# Side-chain changes in a nanobody against a DUF6455 protein

The site on the DUF6455 domain-containing protein from Ruegeria conchae poses a problem of mixed chemistry. Its helices and loops put alanine, methionine and valine beside acidic, basic and amide side chains. A binder has to cover the nonpolar surface while giving the polar groups either a partner or access to water. The binder here is a 117-residue nanobody. All structures and binding effects described are model predictions, and none is an experimental finding.

Target sequence: MPQLGRIMPHFHLVQRMARAIGADVVAAHRNGRLEQQDWAQMIHACRGCEWAHACTDWLHKNENVEKAPVACPNRAMFAAIKVGSNG

Starting nanobody: QVQLVESGGGLVQAGGSLRLSCAASGITLSNSYVAWYRQDPGKQRALVARINGYGFTGYDDSVKGRFTISRDNAKNTVHLQMNSLKPEDTAVYYCNAIDADYNEEYWGQGTQVTVSS

Numbering runs sequentially along each chain, without an antibody numbering scheme. Each variant is made from and compared with the parent sequence, meaning the best design up to that point.

1. Introducing S30I into the binder's CDR1 lowers its predicted affinity for the target. S30 has no lasting contact with the target, and the isoleucine variant cannot be placed reliably. A bulky, β-branched side chain may disturb the loop, but no lost contact explains the result.

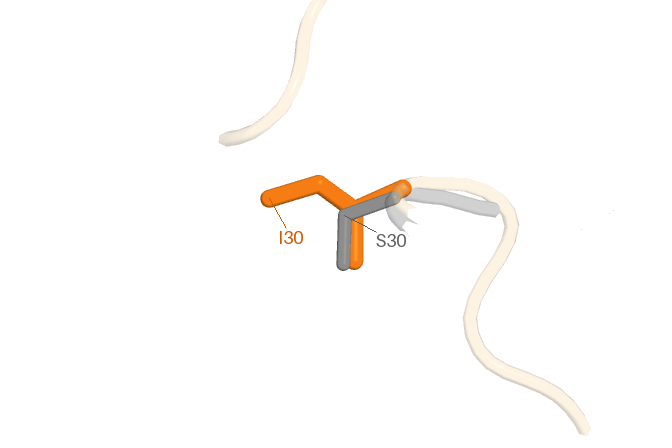
Close-up of S30I, with the old side chain gray and the new one orange; target residues, otherwise blue, are too distant to be drawn. These views use one predicted model apiece and draw its polar contacts as dashes; the discussion ignores those that don't recur across predictions.

2. Against the parent sequence, F56L in CDR2 is predicted to make a better binder. The phenylalanine lies against target Q41, H44 and A45, whereas the leucine sits on Q37 and Q41. Binder Y33 gains packing against target R33 and a hydrogen bond to its backbone, and framework L47 reaches target G32. In exchange, binder Y54 leaves target A45 and P73, and binder T57 loses its backbone hydrogen bond to Q41. The smaller side chain probably lets the nanobody settle differently along this helix. F56L is carried forward.

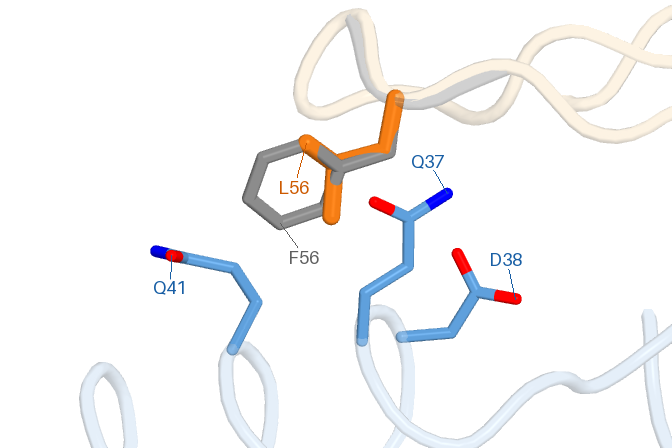
F56L beside target Q37, D38 and Q41, with the old binder laid onto the new pose.

3. With L56Y, modelled binding appears greatly diminished. The tyrosine still meets target Q37 and Q41, and binder Y54 regains target A45. However, the hydrogen bonds from binder Y33 to target R33 and from binder T57 to target Q37 go, as does the contact of binder L47 with target G32. This partly undoes the rearrangement seen with leucine, suggesting that an aromatic ring here interferes with the seating of its neighbours.

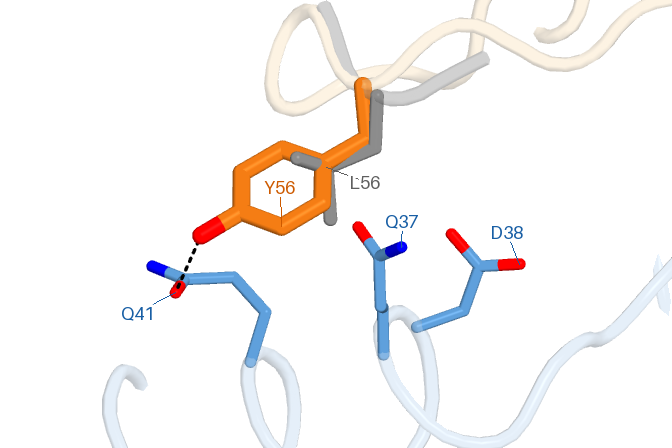
L56Y beside target Q37, D38 and Q41.

4. Introducing A100L into CDR3 sharply lowers the predicted affinity. The alanine methyl rests against target R75 and A76, and with leucine no dependable arrangement of the complex emerges. The likely reading is that the loop approaches the helix too closely to admit a longer, branched side chain.

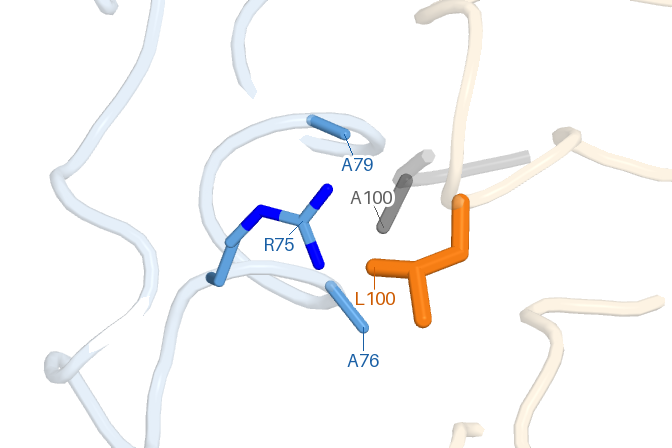
A100L with target R75, A76 and A79.

5. Compared with the parent sequence, Y33A in CDR1 is predicted to leave a much poorer binder. The tyrosine lies against target R33, M77 and A80 and hydrogen-bonds to the R33 backbone, so it serves both the polar and the nonpolar parts of the site. The alanine variant has no well-defined binding position, presumably because a methyl group can neither fill that space nor supply the bond.

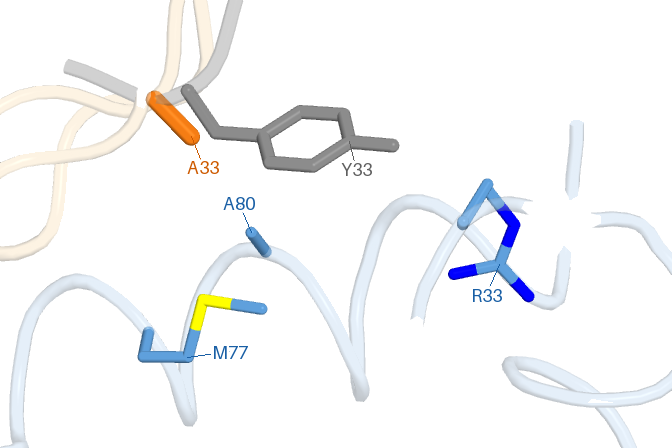
Binder Y33A with target R33, M77 and A80.

6. In the presence of Y33P, computed binding appears far weaker. Again the nanobody cannot be positioned with any certainty. Proline removes the aromatic ring and hydroxyl that engaged the target, and it also constrains the backbone. Since alanine fares badly too, losing the tyrosine may be explanation enough.

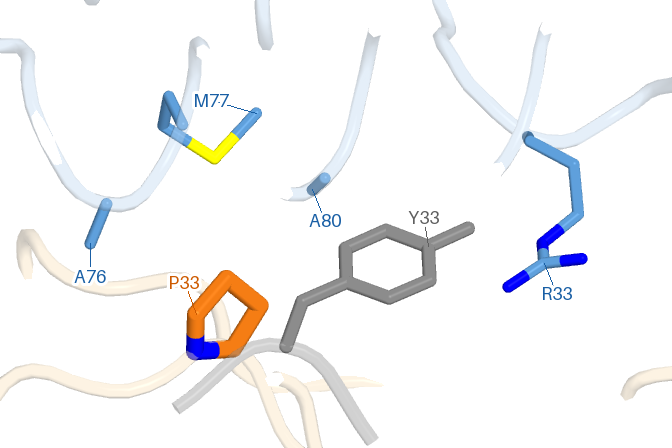
Binder Y33P with target R33, A76, M77 and A80.

7. Putting Y102G into CDR3 lowers the expected affinity. The tyrosine only grazes target K67, and glycine makes no persistent contact. Binder E105 gains a salt bridge to target R33, but binder A100 loses its packing on target R75. The cost may be indirect, with a flexible glycine loosening the loop that presents A100.

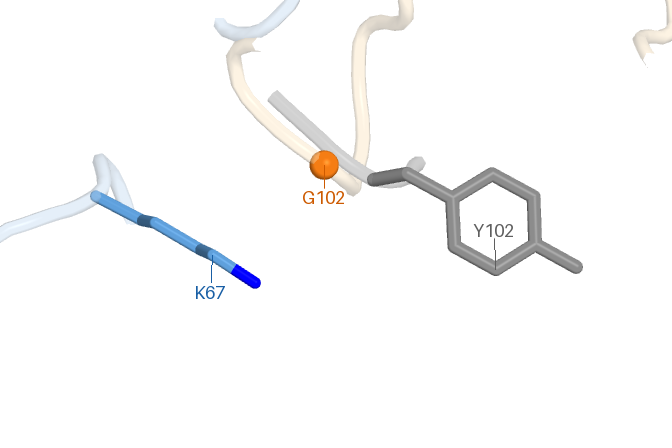
Y102G beside target K67.

8. Against the parent sequence, Y54S in CDR2 is predicted to give a poorer binder. In the parent sequence, Y54 covers target Q41, M42 and M77 and hydrogen-bonds to N74, bridging two helices. The serine instead hydrogen-bonds to Q41, as does binder N52. These new bonds apparently fail to repay the loss of the N74 bond and of the ring's fit against the methionines.

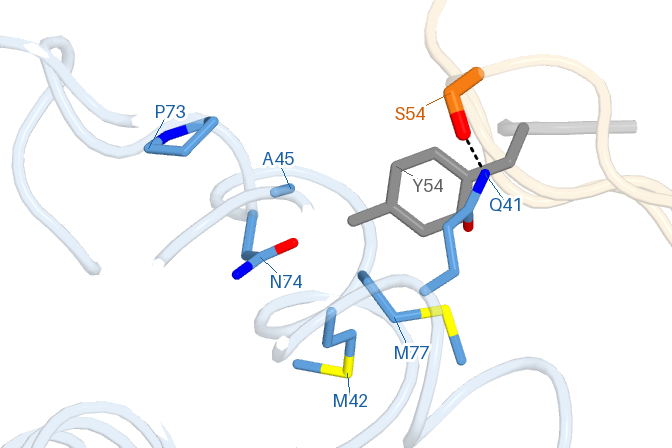
Y54S with target Q41, M42, A45, P73, N74 and M77.

9. Introducing R50N into CDR2 greatly reduces the predicted affinity. The arginine lies along target E35 and forms salt bridges with E35 and D38. Asparagine is neutral and much shorter, and its complex is too uncertain to interpret. This acidic patch seems to need a positive charge with enough reach to meet both carboxylates.

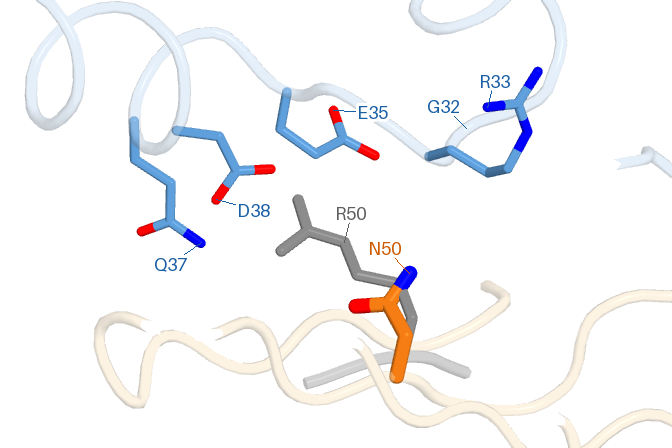
R50N with target G32, R33, E35, Q37 and D38.

10. Relative to the parent sequence, E104G in CDR3 is predicted to weaken the binder. The glutamate only brushes target V83, and glycine holds no stable contact. Binder Y102 now settles on target K67 and A79, but packing is lost from binder R50, L56 and N103 to target E35, Q37 and K67, respectively. Such scattered effects suggest that a looser CDR3 alters how the whole binding face sits.

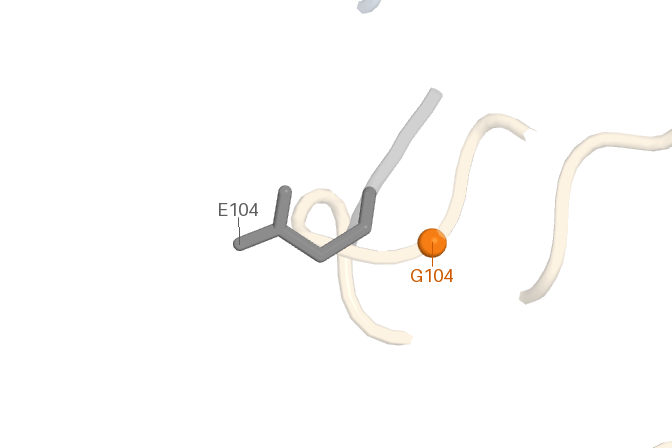
E104G, with no target residue near enough to be drawn.

11. With L56I, modelled binding appears essentially unaffected. Isoleucine keeps the contacts with target Q37 and Q41 and adds D38, while binder R50 gains a hydrogen bond to the backbone of target G32. The additions bring no clear benefit, so leucine stays. Taken with phenylalanine and tyrosine, this points to a preference for a medium-sized aliphatic side chain, with the branch point mattering little.

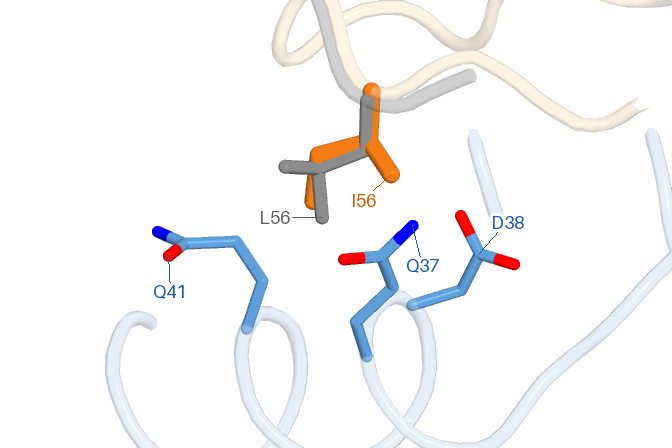
L56I beside target Q37, D38 and Q41.

12. Introducing Y54A lowers the binder's predicted affinity. Alanine scarcely reaches target Q41 and gives up the packing on M42 and M77, along with the hydrogen bond to N74. A small nonpolar residue thus falls short as the small polar serine did, which argues that the tyrosine's size and reach matter.

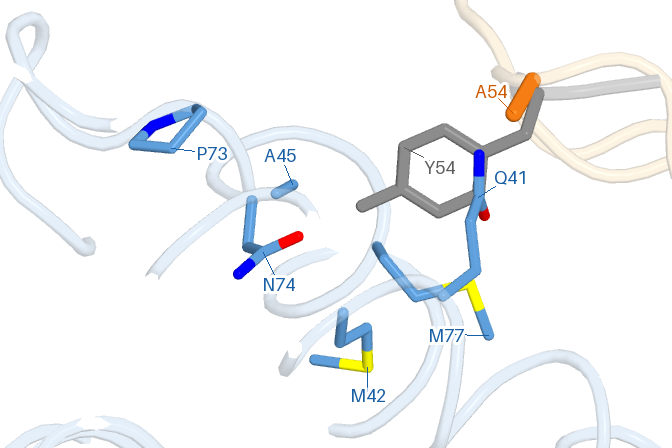
Y54A with target Q41, M42, A45, P73, N74 and M77.

13. Against the parent sequence, N103D in CDR3 is predicted to make a far poorer binder. Asparagine rests against target K67 and V83. Aspartate has almost the same shape, but it loses that packing and brings a negative charge close to target E66. Repulsion is the likely cause, and a new hydrogen bond from binder Y37 and salt bridge from binder E105, both to target R33, do not compensate.

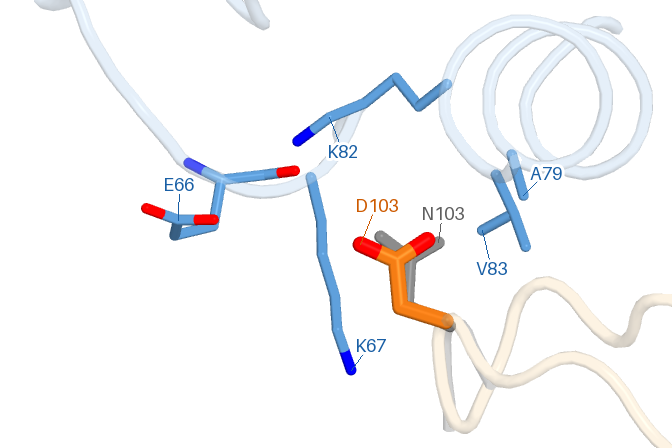
N103D with target E66, K67, A79, K82 and V83.

14. In the presence of G53P in CDR2, computed binding appears greatly enhanced. Glycine has no regular contact with the target, whereas the proline ring fits against target A76 and M77. Binder R50 loses its packing on target E35, though the salt bridge remains. Proline probably helps both by covering nonpolar surface and by stiffening the loop next to binder Y54, but this variant cannot separate the two effects. G53P joins F56L in the parent sequence.

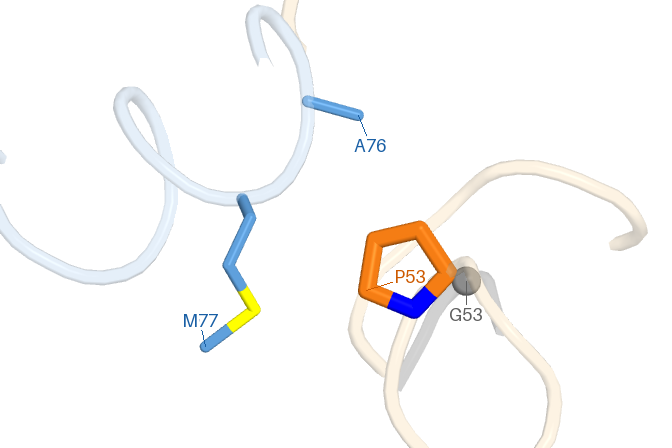
G53P beside target A76 and M77.

15. Introducing N103R into this new parent sequence lowers the predicted affinity. Here the asparagine hydrogen-bonds to the backbone of target E66 and lies against K67 and V83. Arginine keeps that bond and adds a salt bridge to E66, while binder E105 picks up target V83. However, arginine loses the asparagine's packing and comes near the positive target K82. With aspartate near E66 and arginine near K82, each charge meets its like, which may be why the neutral amide does better.

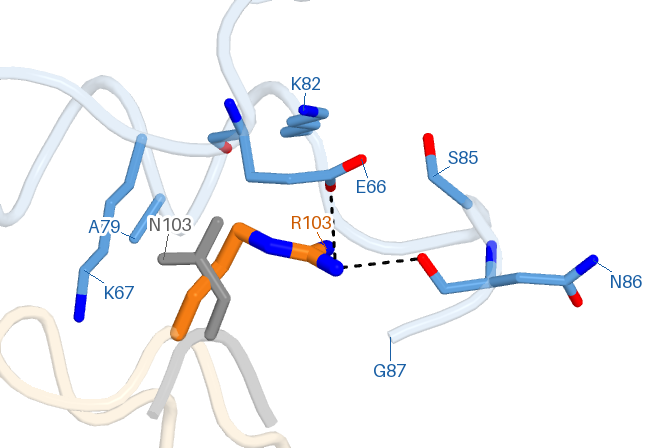
N103R with nearby target residues, including E66, K67, A79 and K82.

16. Compared with the parent sequence, P53L is predicted to leave a much weaker binder. Proline sits on target A76 and M77, while the leucine variant finds no convincing placement. Hydrophobicity alone is evidently insufficient. Leucine may be too large for the gap, and it also gives up proline's restraint on the backbone.

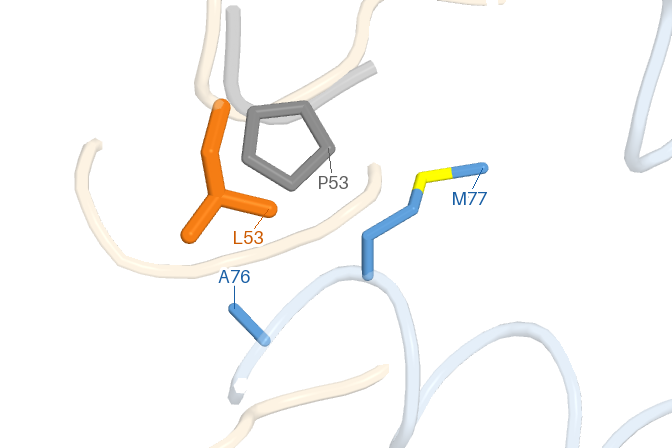
P53L beside target A76 and M77.

17. With E105V in CDR3, modelled binding appears diminished. The glutamate lies against target G84, and valine moves the contact to V83. Although that is a reasonable nonpolar pairing, binder A100 comes off target R75. The same loss accompanied Y102G, hinting that changes along CDR3 can spoil the fit at A100.

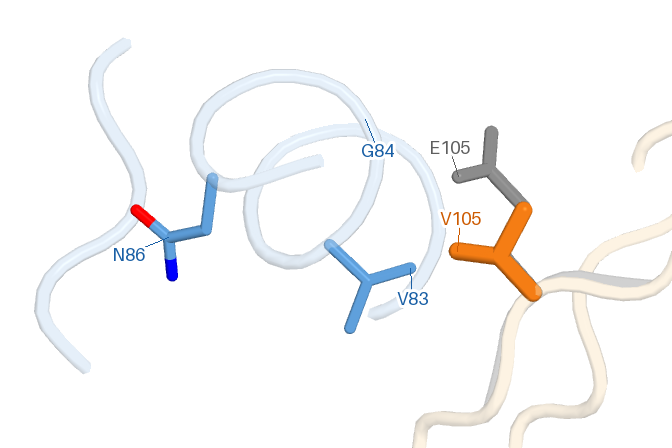
E105V with target V83, G84 and N86.

18. Introducing Y54S, now next to P53, sharply lowers the predicted affinity. The tyrosine's packing on target Q41, M42 and M77 and its hydrogen bond to N74 give way to a glancing contact with Q41. The nanobody shifts on the target, with binder N52 leaving target M77 and binder N103 leaving target V83. The penalty is larger than it was next to G53, perhaps because the stiffer loop cannot adjust to give serine a substitute hydrogen bond.

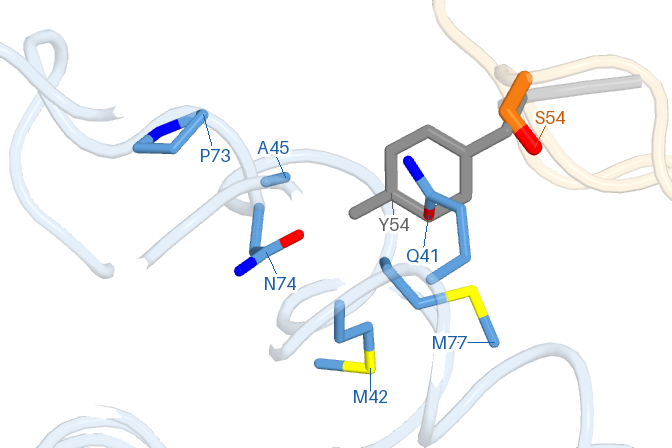
Y54S with target Q41, M42, A45, P73, N74 and M77.

The best design overall carries F56L and G53P. It is predicted to bind far better than the starting nanobody, and its interface is modelled with confidence.

Final sequence: QVQLVESGGGLVQAGGSLRLSCAASGITLSNSYVAWYRQDPGKQRALVARINPYGLTGYDDSVKGRFTISRDNAKNTVHLQMNSLKPEDTAVYYCNAIDADYNEEYWGQGTQVTVSS

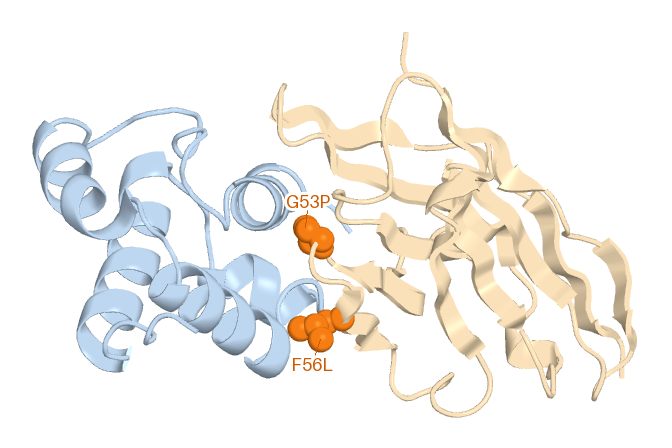
The whole final complex, with the target pale blue, the binder pale orange and the side chains changed by G53P and F56L as orange spheres.

The predictions favor a binder that closely covers the nonpolar surface around target M77. Tyrosines at binder positions 33 and 54 do this while also making hydrogen bonds, and a compact proline at 53 adds coverage of target A76 and M77. On the more polar helix, binder position 56 does best with leucine or isoleucine against target Q37 and Q41, and position 50 with a long, positive arginine facing target E35 and D38.

In CDR3, the predictions favor a small alanine at 100 and a neutral asparagine at 103. Binder I98 lies on target A79, A80 and V83, and binder D101 forms a salt bridge with target R75, although no variant tests either. The changes to avoid, on the same computed evidence, are shrinking Y33 or Y54, replacing R50 with a short neutral residue, and placing an aromatic ring at 56, a bulky side chain at 53 or 100, or either charge at 103. Binder S30, Y102, E104 and E105 also do better than the replacements tried, so a position with little direct contact should not be assumed free to change.